Mutating a minibinder against a HIT domain-containing protein

The target is a HIT domain-containing protein, with this sequence: MTCIFCQIAADQLPSAMVYRDPYCMAFMDVHPLGQGHLLLIPLAHVEKLEQLPTVVRQHLYQVFDTLLAAQRRAGFGVEGTHLIVNDGKATNQHIPHAHLHLVPRQRGDGLGFGMRMFMHFTGIFGRRTPLETLRRQALVIAAELDPQALENLAHRTSQLRAESA

The starting minibinder is: GEEEIKEVLLKLIIMADEAGANGQQVPLPFIEEFERLIDKLADLVAANAGGMSKWLQRQLKGFIQFLRDALQEEEDKWAARNQ

Here is the predicted structure of the unmutated complex.
């Protein structure tokens, strides 16, 4: 038994997937800090983003851009979004697999958001959101992924594979 | 123990979300119930201190103070409205 994110990537644990390509995947967080909260992970098992080749990190940013736009078109994070990376011992990283949080915000959510941030920071997690609920949200977000952006990402991953060969 | 702390934290989160959705005016019964839950959380942390790391105890005590400060702000708003 190893990394939970690796198991999700290998389809050995269930997830509410939004996006996948040869280098990364995105899926819904089961302890969301806000509605529509996504995780974006490299498929490679690295603890820190700096361990990835620069071109793969650049690819992750392009995927982030596409996911953020889709999140907002789906109605999540229209008022704002946090991109959070817990990278290193001081951040109390709970899963030693690099991951980016895309956390939608809403007006008036400050206290509840702060409390959920506290629970995440301390590791005092509440109940998991039901997978069925997360999968419905994932479908709504995935439907908003821009087809042109997806084509551009597919072209880039082909280039990355050719450069690695 | 730890499950009771999680339960109280969850109730406080639900109330905080309701207050945010309700907008600008929080009624006195809500303020009183929120205070009761903060006090219960403080009691639970104190009762379970022997089973917690010093780091976690510090985080929970700071968080309780954060909640008390937020509650004081709402109490002040309520008092101003009823002057």
């Amino acid at each position: 038994m190893t990394c939970i994110f690796c198991q999700i990537a290998a389809d050995q644990l269930p997830s509410a997937m939004v996006y996948r390509d040869p280098y990364c995947m995105a899926f819904m967080d089961v302890h969301p800090l806000g509605q529509g909260h996504l995780l974006l992970i490299p498929l490679a098992h690295v603890e820190k983003l700096e361990q990835l080749p620069t071109v793969v990190r650049q690819h992750l940013y392009q995927v982030f851009d596409t996911l953020l736009a889709a999140q907002r078109r789906a109605g999540f994070g229209v008022e704002g979004t946090h991109l959070i990376v817990n990278d290193g011992k001081a951040t109390n990283q709970h899963i030693p697999h690099a991951h980016l949080h895309l956390v939608p915000r809403q007006r008036g959510d400050g206290l509840g958001f702060g409390m959920r941030m506290f629970m995440h920071f301390t590791g005092i997690f509440g109940r998991r959101t039901p997978l069925e609920t997360l999968r419905r949200q994932a479908l709504v977000i995935a439907a908003e992924l821009d087809p042109q952006a997806l084509e551009n990402l597919a072209h880039r991953t082909s280039q990355l594979r050719a450069e690695s060969a | 123990g730890e499950e009771e702390i999680k339960e109280v934290l969850l109730k406080l989160i639900i109330m905080a979300d309701e207050a945010g959705a309700n907008g600008q005016q929080v009624p006195l019964p809500f303020i009183e119930e929120f205070e009761r839950l903060i006090d219960k959380l403080a009691d639970l942390v104190a009762a379970n201190a022997g089973g917690m790391s010093k780091w976690l105890q510090r985080q929970l005590k700071g968080f309780i103070q954060f909640l008390r400060d937020a509650l004081q702000e709402e109490e002040d708003k309520w008092a101003a409205r009823n002057q």

All structures and binding outcomes here are computed predictions, untested by experiment.

Q: Does the binder mutant G20D retain, exceed or fall short of the starting design's binding?

A: It is predicted to retain it. Gly20, in the binder's first helix, only grazes target Gly108. Aspartate reaches the target's Gly108, Asp109 and Leu111 and hydrogen bonds to the backbone of Leu111 and Gly112, while binder Ile13 loses contact with target Arg116. The new bonds bring no clear net gain, so the start remains the best design so far.

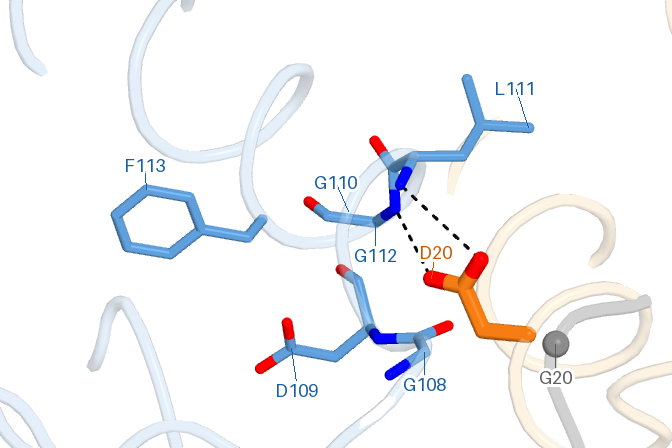
G20D beside target residues Gly108 to Phe113, with the old side chain in gray, the new one in orange and the target's residues in blue. Dashes in these pictures mark polar contacts in a single prediction; a bond that most other predictions lack is treated as absent in the text.

Q: Could L60F boost binding to the target?

A: Yes, and the predicted gain is large. Leu60, in the binder's third helix, touches target Phe118, whereas phenylalanine reaches both Phe118 and Ile124. Further along, binder Phe66 picks up target Gly114, and binder Ala70 picks up target Leu111. The broad ring may help this helix settle against a greasy surface. L60F is carried forward.

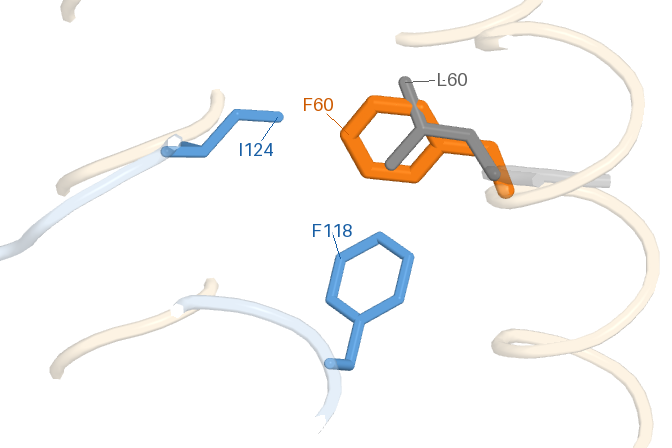
L60F with target Phe118 and Ile124.

Q: Is F60M positive, negative or null for affinity?

A: Negative, by prediction. Methionine keeps target Phe118 but gives up Ile124. Binder Gln59 shifts from target Phe121 to Phe118, and binder Leu12 and Phe34 lose target Met115 and Leu111, respectively. A new salt bridge from binder Glu7 to target Arg127 apparently cannot make up for this wider rearrangement. The binder keeps Phe60.

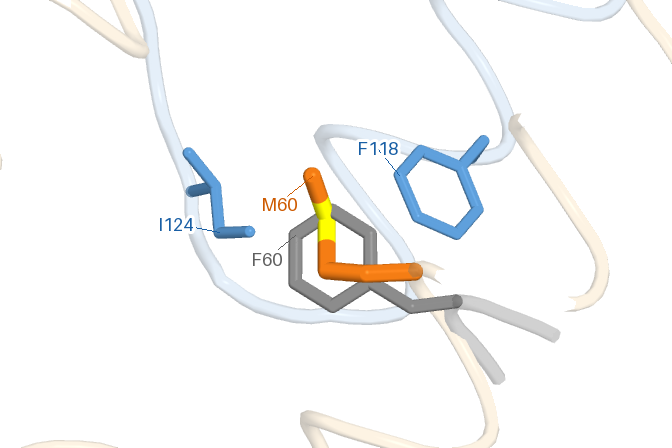
F60M with target Phe118 and Ile124.

Q: Are L12F and F60V together favourable or unfavourable for binding?

A: Strongly unfavourable, the prediction says. In the best design so far, Leu12 in the first helix rests against target Met115, and binder Phe60 spans target Phe118 and Ile124. The mutant cannot be placed reliably on the target, so there are no new contacts to read. Crowding at position 12 is a plausible cause, as is valine's poor fit in helices, but neither mutation is isolated. Both are dropped.

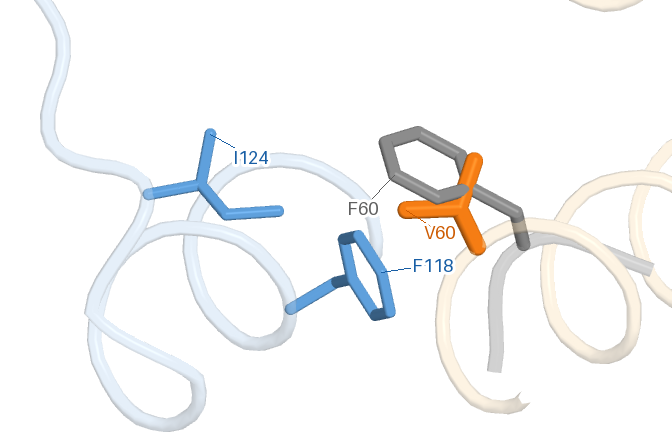
F60V with target Phe118 and Ile124.

Q: Would you expect I13E with F66W to loosen the binder's hold?

A: No, the modelled hold tightens. Ile13, in the binder's first helix, lies against target Met115, Arg116 and Met119. Glutamate keeps the first two and adds a salt bridge to the positively charged Arg116. In the third helix, binder Trp66 keeps phenylalanine's contacts with target Leu111 and Gly114 and extends to Met115, though binder Ala70 loses Leu111. Charge pairing, the larger ring or both could be responsible, and both mutations are kept.

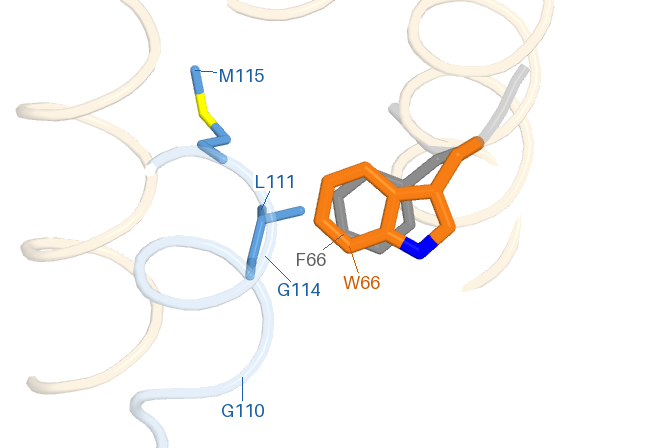
F66W with target Gly110, Leu111, Gly114 and Met115.

Q: Does Q59L match, exceed or fall short of the best design so far?

A: Its predicted binding falls short. Gln59, in the binder's third helix, touches target Phe121 and Thr122. Leucine holds only Phe121, and binder Trp55 also loses Thr122. Glutamine's longer, polar side chain may suit the threonine better than a branched hydrocarbon does, so it stays.

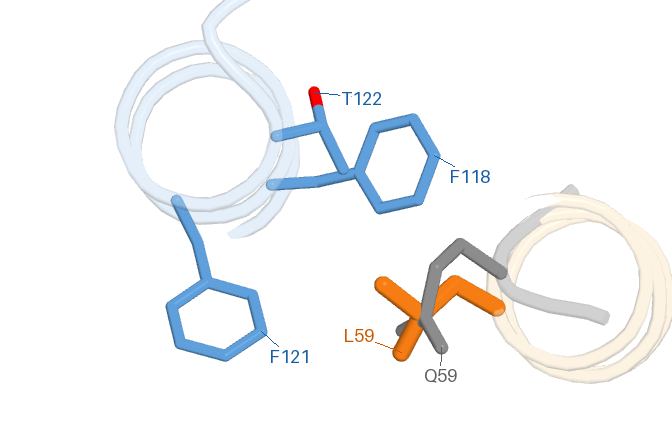
Q59L with target Phe118, Phe121 and Thr122.

Q: Could I14D and G20D together strengthen binding?

A: Yes, they are predicted to. Both sit in the binder's first helix. Ile14 has no stable target contact, but Asp14 forms a salt bridge with target Arg127. Asp20 again bonds to the backbone of target Leu111 and Gly112, near the start of a helix, where a negative charge is generally welcome. Binder Lys6 gains a hydrogen bond to the backbone of target Phe125, and binder Leu9 and Leu10 reach target Phe118 and Gly126, respectively. Meanwhile, binder Phe34 loses target Leu111, and binder Trp66 and Leu67 lose target Met115.

G20D alone looks neutral in the starting design, but the background has since changed, so the credit cannot be assigned. The two aspartates may anchor the helix together. Both are carried forward.

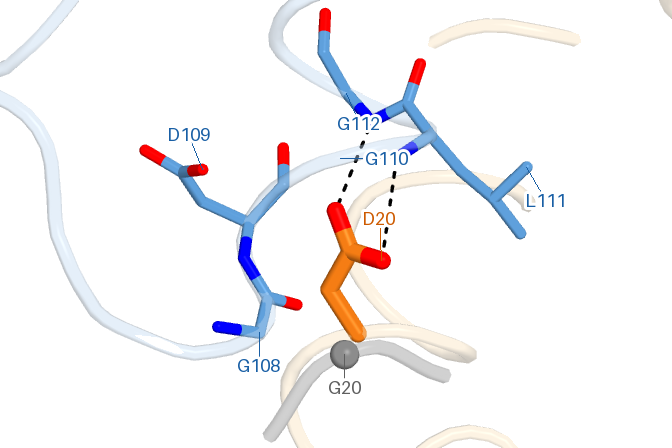
G20D with target residues Gly108 to Gly112.

Q: How does K40E with F63H rate for affinity: positive, negative or null?

A: Null, as computed. Position 40, in the binder's second helix, makes no lasting target contact with either charge. In the third helix, His63 touches target Met115 and Phe118 as phenylalanine does, and binder Trp66 and Leu67 regain Met115. Neither mutation is adopted.

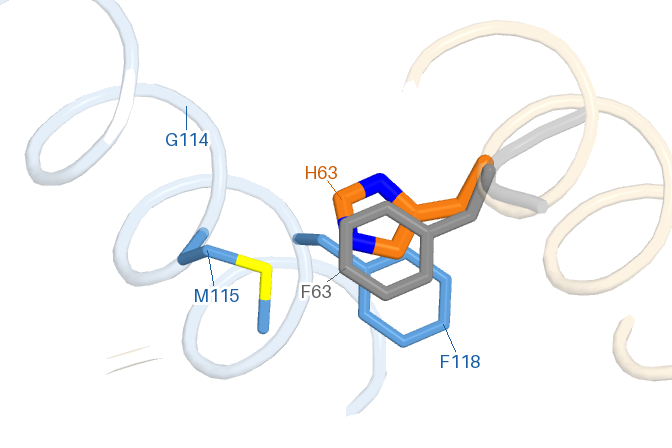
F63H with target Gly114, Met115 and Phe118.

Q: Is F63H on its own favourable or unfavourable?

A: Neither; it looks neutral in the prediction. Histidine again meets target Met115 and Phe118, and binder Leu67 regains Met115. A more polar ring seems adequate here, and the comparison with the previous mutant suggests that K40E does little. The binder keeps Phe63.

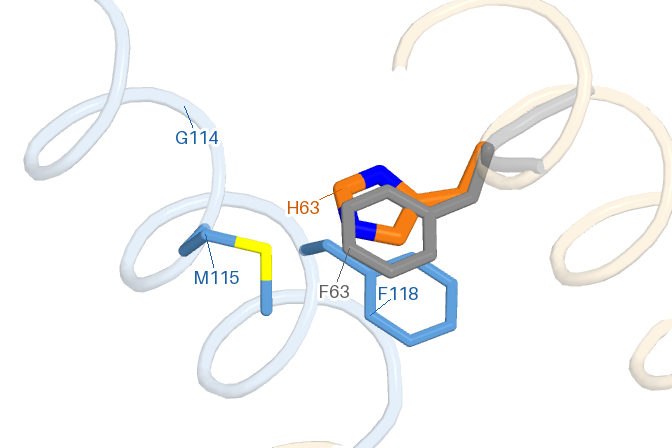
F63H beside target Gly114, Met115 and Phe118.

Q: Would you expect F60A to weaken the binder's grip?

A: No, the predicted grip is about the same. Alanine only brushes target Phe118 and loses Ile124. Binder Trp55 and Gln59 lose target Phe121, and Gln59 also loses target Thr122. Given the large gain from L60F, this is surprising, and the contacts do not fully explain it. Binder Leu9 now reaches target Ile124, and the mutations kept since L60F may have made the ring less necessary. Phe60 stays in the binder.

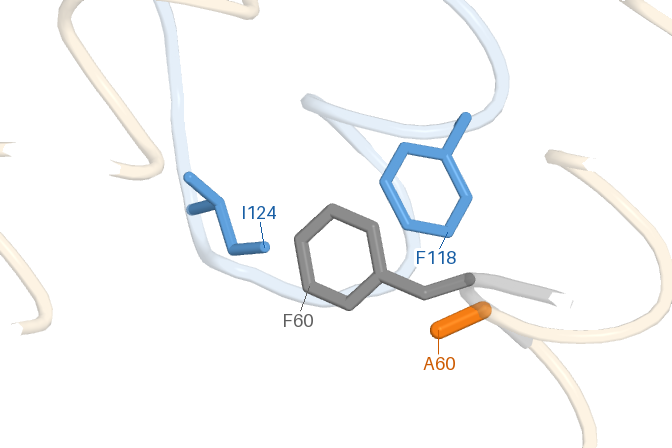
F60A with target Phe118 and Ile124.

Q: Does a mutant with D20N and W66F equal, beat or trail the best design so far?

A: It trails in predicted binding. Binder Asn20 loses aspartate's hydrogen bonds to the backbone of target Leu111 and Gly112 and merely skims the target's Gln106 to Asp109. Binder Phe66 touches target Leu111 and Gly114, as tryptophan does. Gains elsewhere, including a hydrogen bond from binder Gln24 to the backbone of target Gly108, do not seem to compensate. The lost aspartate bonds are a tempting explanation, but the smaller ring could matter too. Neither mutation is kept.

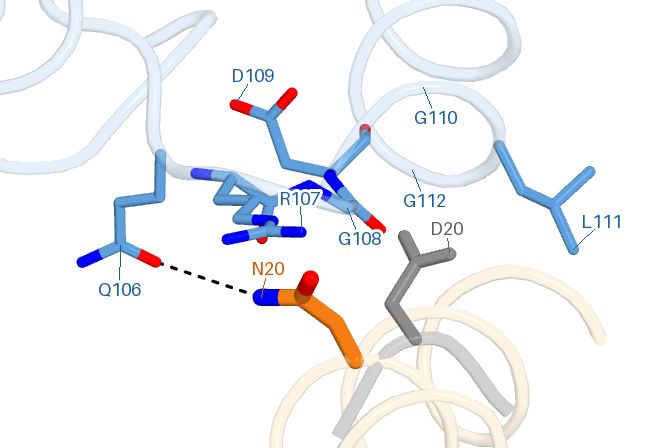
D20N with target residues Gln106 to Gly112.

Q: Could L10D with F63L boost binding?

A: No, binding is expected to stay level. Asp10, in the binder's first helix, keeps leucine's contacts with target Gly126 and Arg127, and adds a salt bridge and a backbone hydrogen bond with that arginine. However, binder Lys6 loses its bond to target Phe125. Binder Leu63 keeps target Phe118 but loses Met115, which binder Trp66 and Leu67 pick up. Gains and losses may cancel, and the pair is set aside.

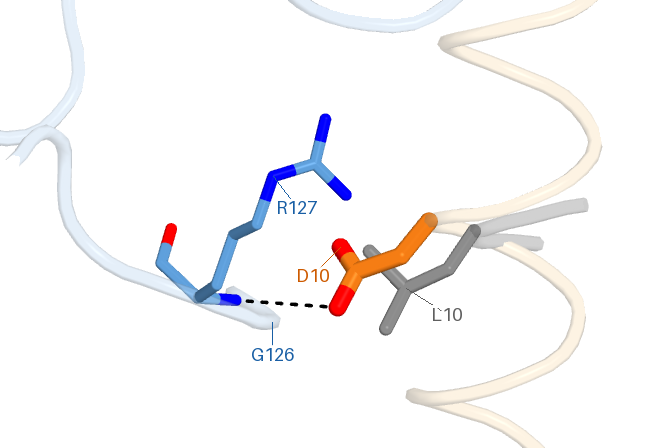
L10D with target Gly126 and Arg127.

Q: Would you rate F60Y positive, negative or null for affinity?

A: Null, going by the prediction. Tyrosine keeps a ring against target Phe118 but loses Ile124, which binder Leu9 takes up, as it does in the alanine mutant. The added hydroxyl seems tolerated without helping, so the best design so far is unchanged.

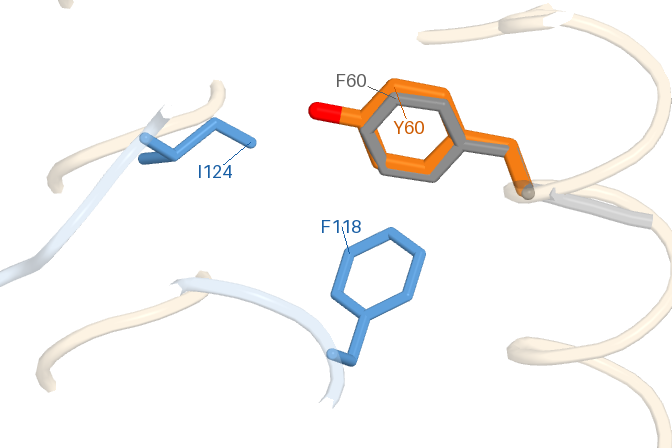
F60Y with target Phe118 and Ile124.

Q: Is Q24F combined with F63H favourable or unfavourable?

A: Unfavourable, by a wide computed margin. Gln24, in a binder loop, leans on target Leu111, while phenylalanine instead meets the target's Gln106, Gly108 and Asp109. Binder His63 keeps target Phe118 but loses Met115, although binder Phe34 and Leu67 gain target Leu111 and Met115, respectively. Because F63H alone looks neutral in this same design, the loss points to Q24F, by itself or in combination. A bulky hydrophobic ring may be a poor partner for that polar stretch of the target. Both mutations are dropped.

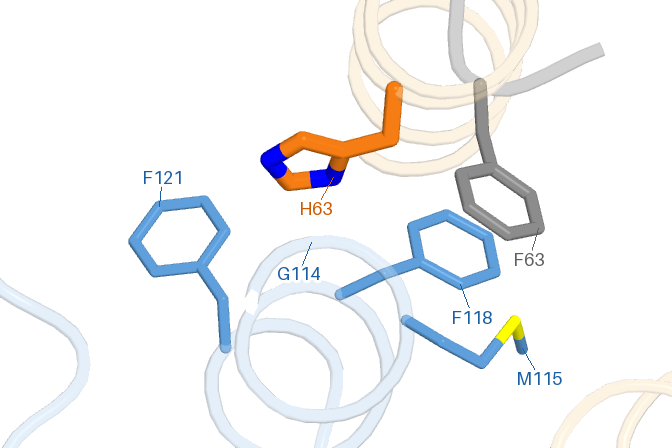
F63H with target Gly114, Met115, Phe118 and Phe121.

Q: Would you expect L12Y with A16D to loosen the hold?

A: Yes, the modelled hold is far looser. In the binder's first helix, Leu12 and Ala16 sit against target Met115 and Leu111, respectively. The mutant yields no trustworthy bound structure, so any reason is tentative. Tyrosine may be too large, and aspartate may bury a charge against a greasy side chain. Neither is carried forward.

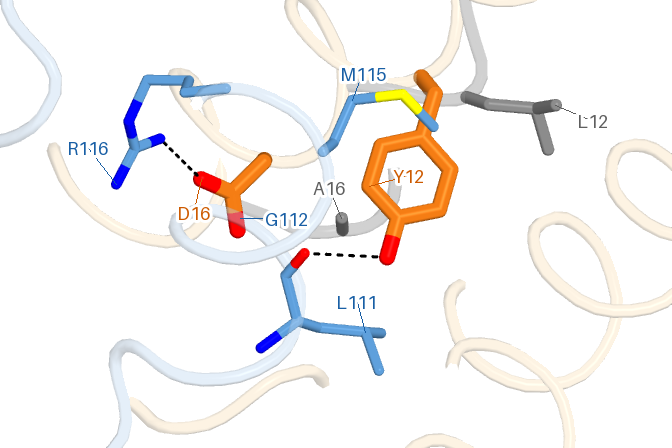
A16D and L12Y with target Leu111, Gly112, Met115 and Arg116.

The best design overall carries I13E, I14D, G20D, L60F and F66W. Its interface is modelled with confidence, and its predicted binding is far better than the start's. Its sequence is: GEEEIKEVLLKLEDMADEADANGQQVPLPFIEEFERLIDKLADLVAANAGGMSKWLQRQFKGFIQWLRDALQEEEDKWAARNQ

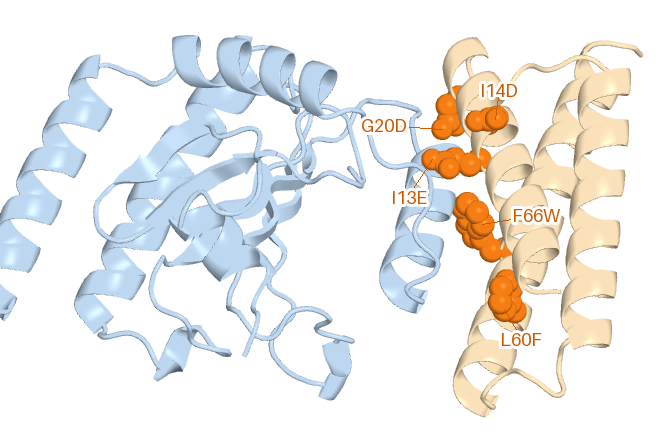
The whole final complex, with the target in pale blue, the binder in pale orange and the side chains that differ from the start as orange spheres.

The predictions favour a binder that covers the target's hydrophobic strip of Leu111, Met115, Phe118, Met119, Phe121 and Ile124. Binder Leu9, Leu12, Ala16, Trp55, Phe60, Phe63 and Trp66 supply much of that cover. At position 60, phenylalanine beats leucine and methionine in earlier designs, though alanine and tyrosine do about as well as it does in the final one. Position 63 also accepts histidine.

Around the strip, the favoured design uses acidic side chains: binder Glu13 and Asp17 for target Arg116, binder Asp14 for target Arg127, and binder Asp20 for the target backbone at Leu111 and Gly112. The added acids enter through double mutants, so their individual worth is uncertain. The predictions also favour keeping binder Gln24 and Gln59 over the hydrophobic replacements tried. They weigh heavily against both mutants with an aromatic ring at binder position 12, one paired with valine at 60 and the other with aspartate at 16.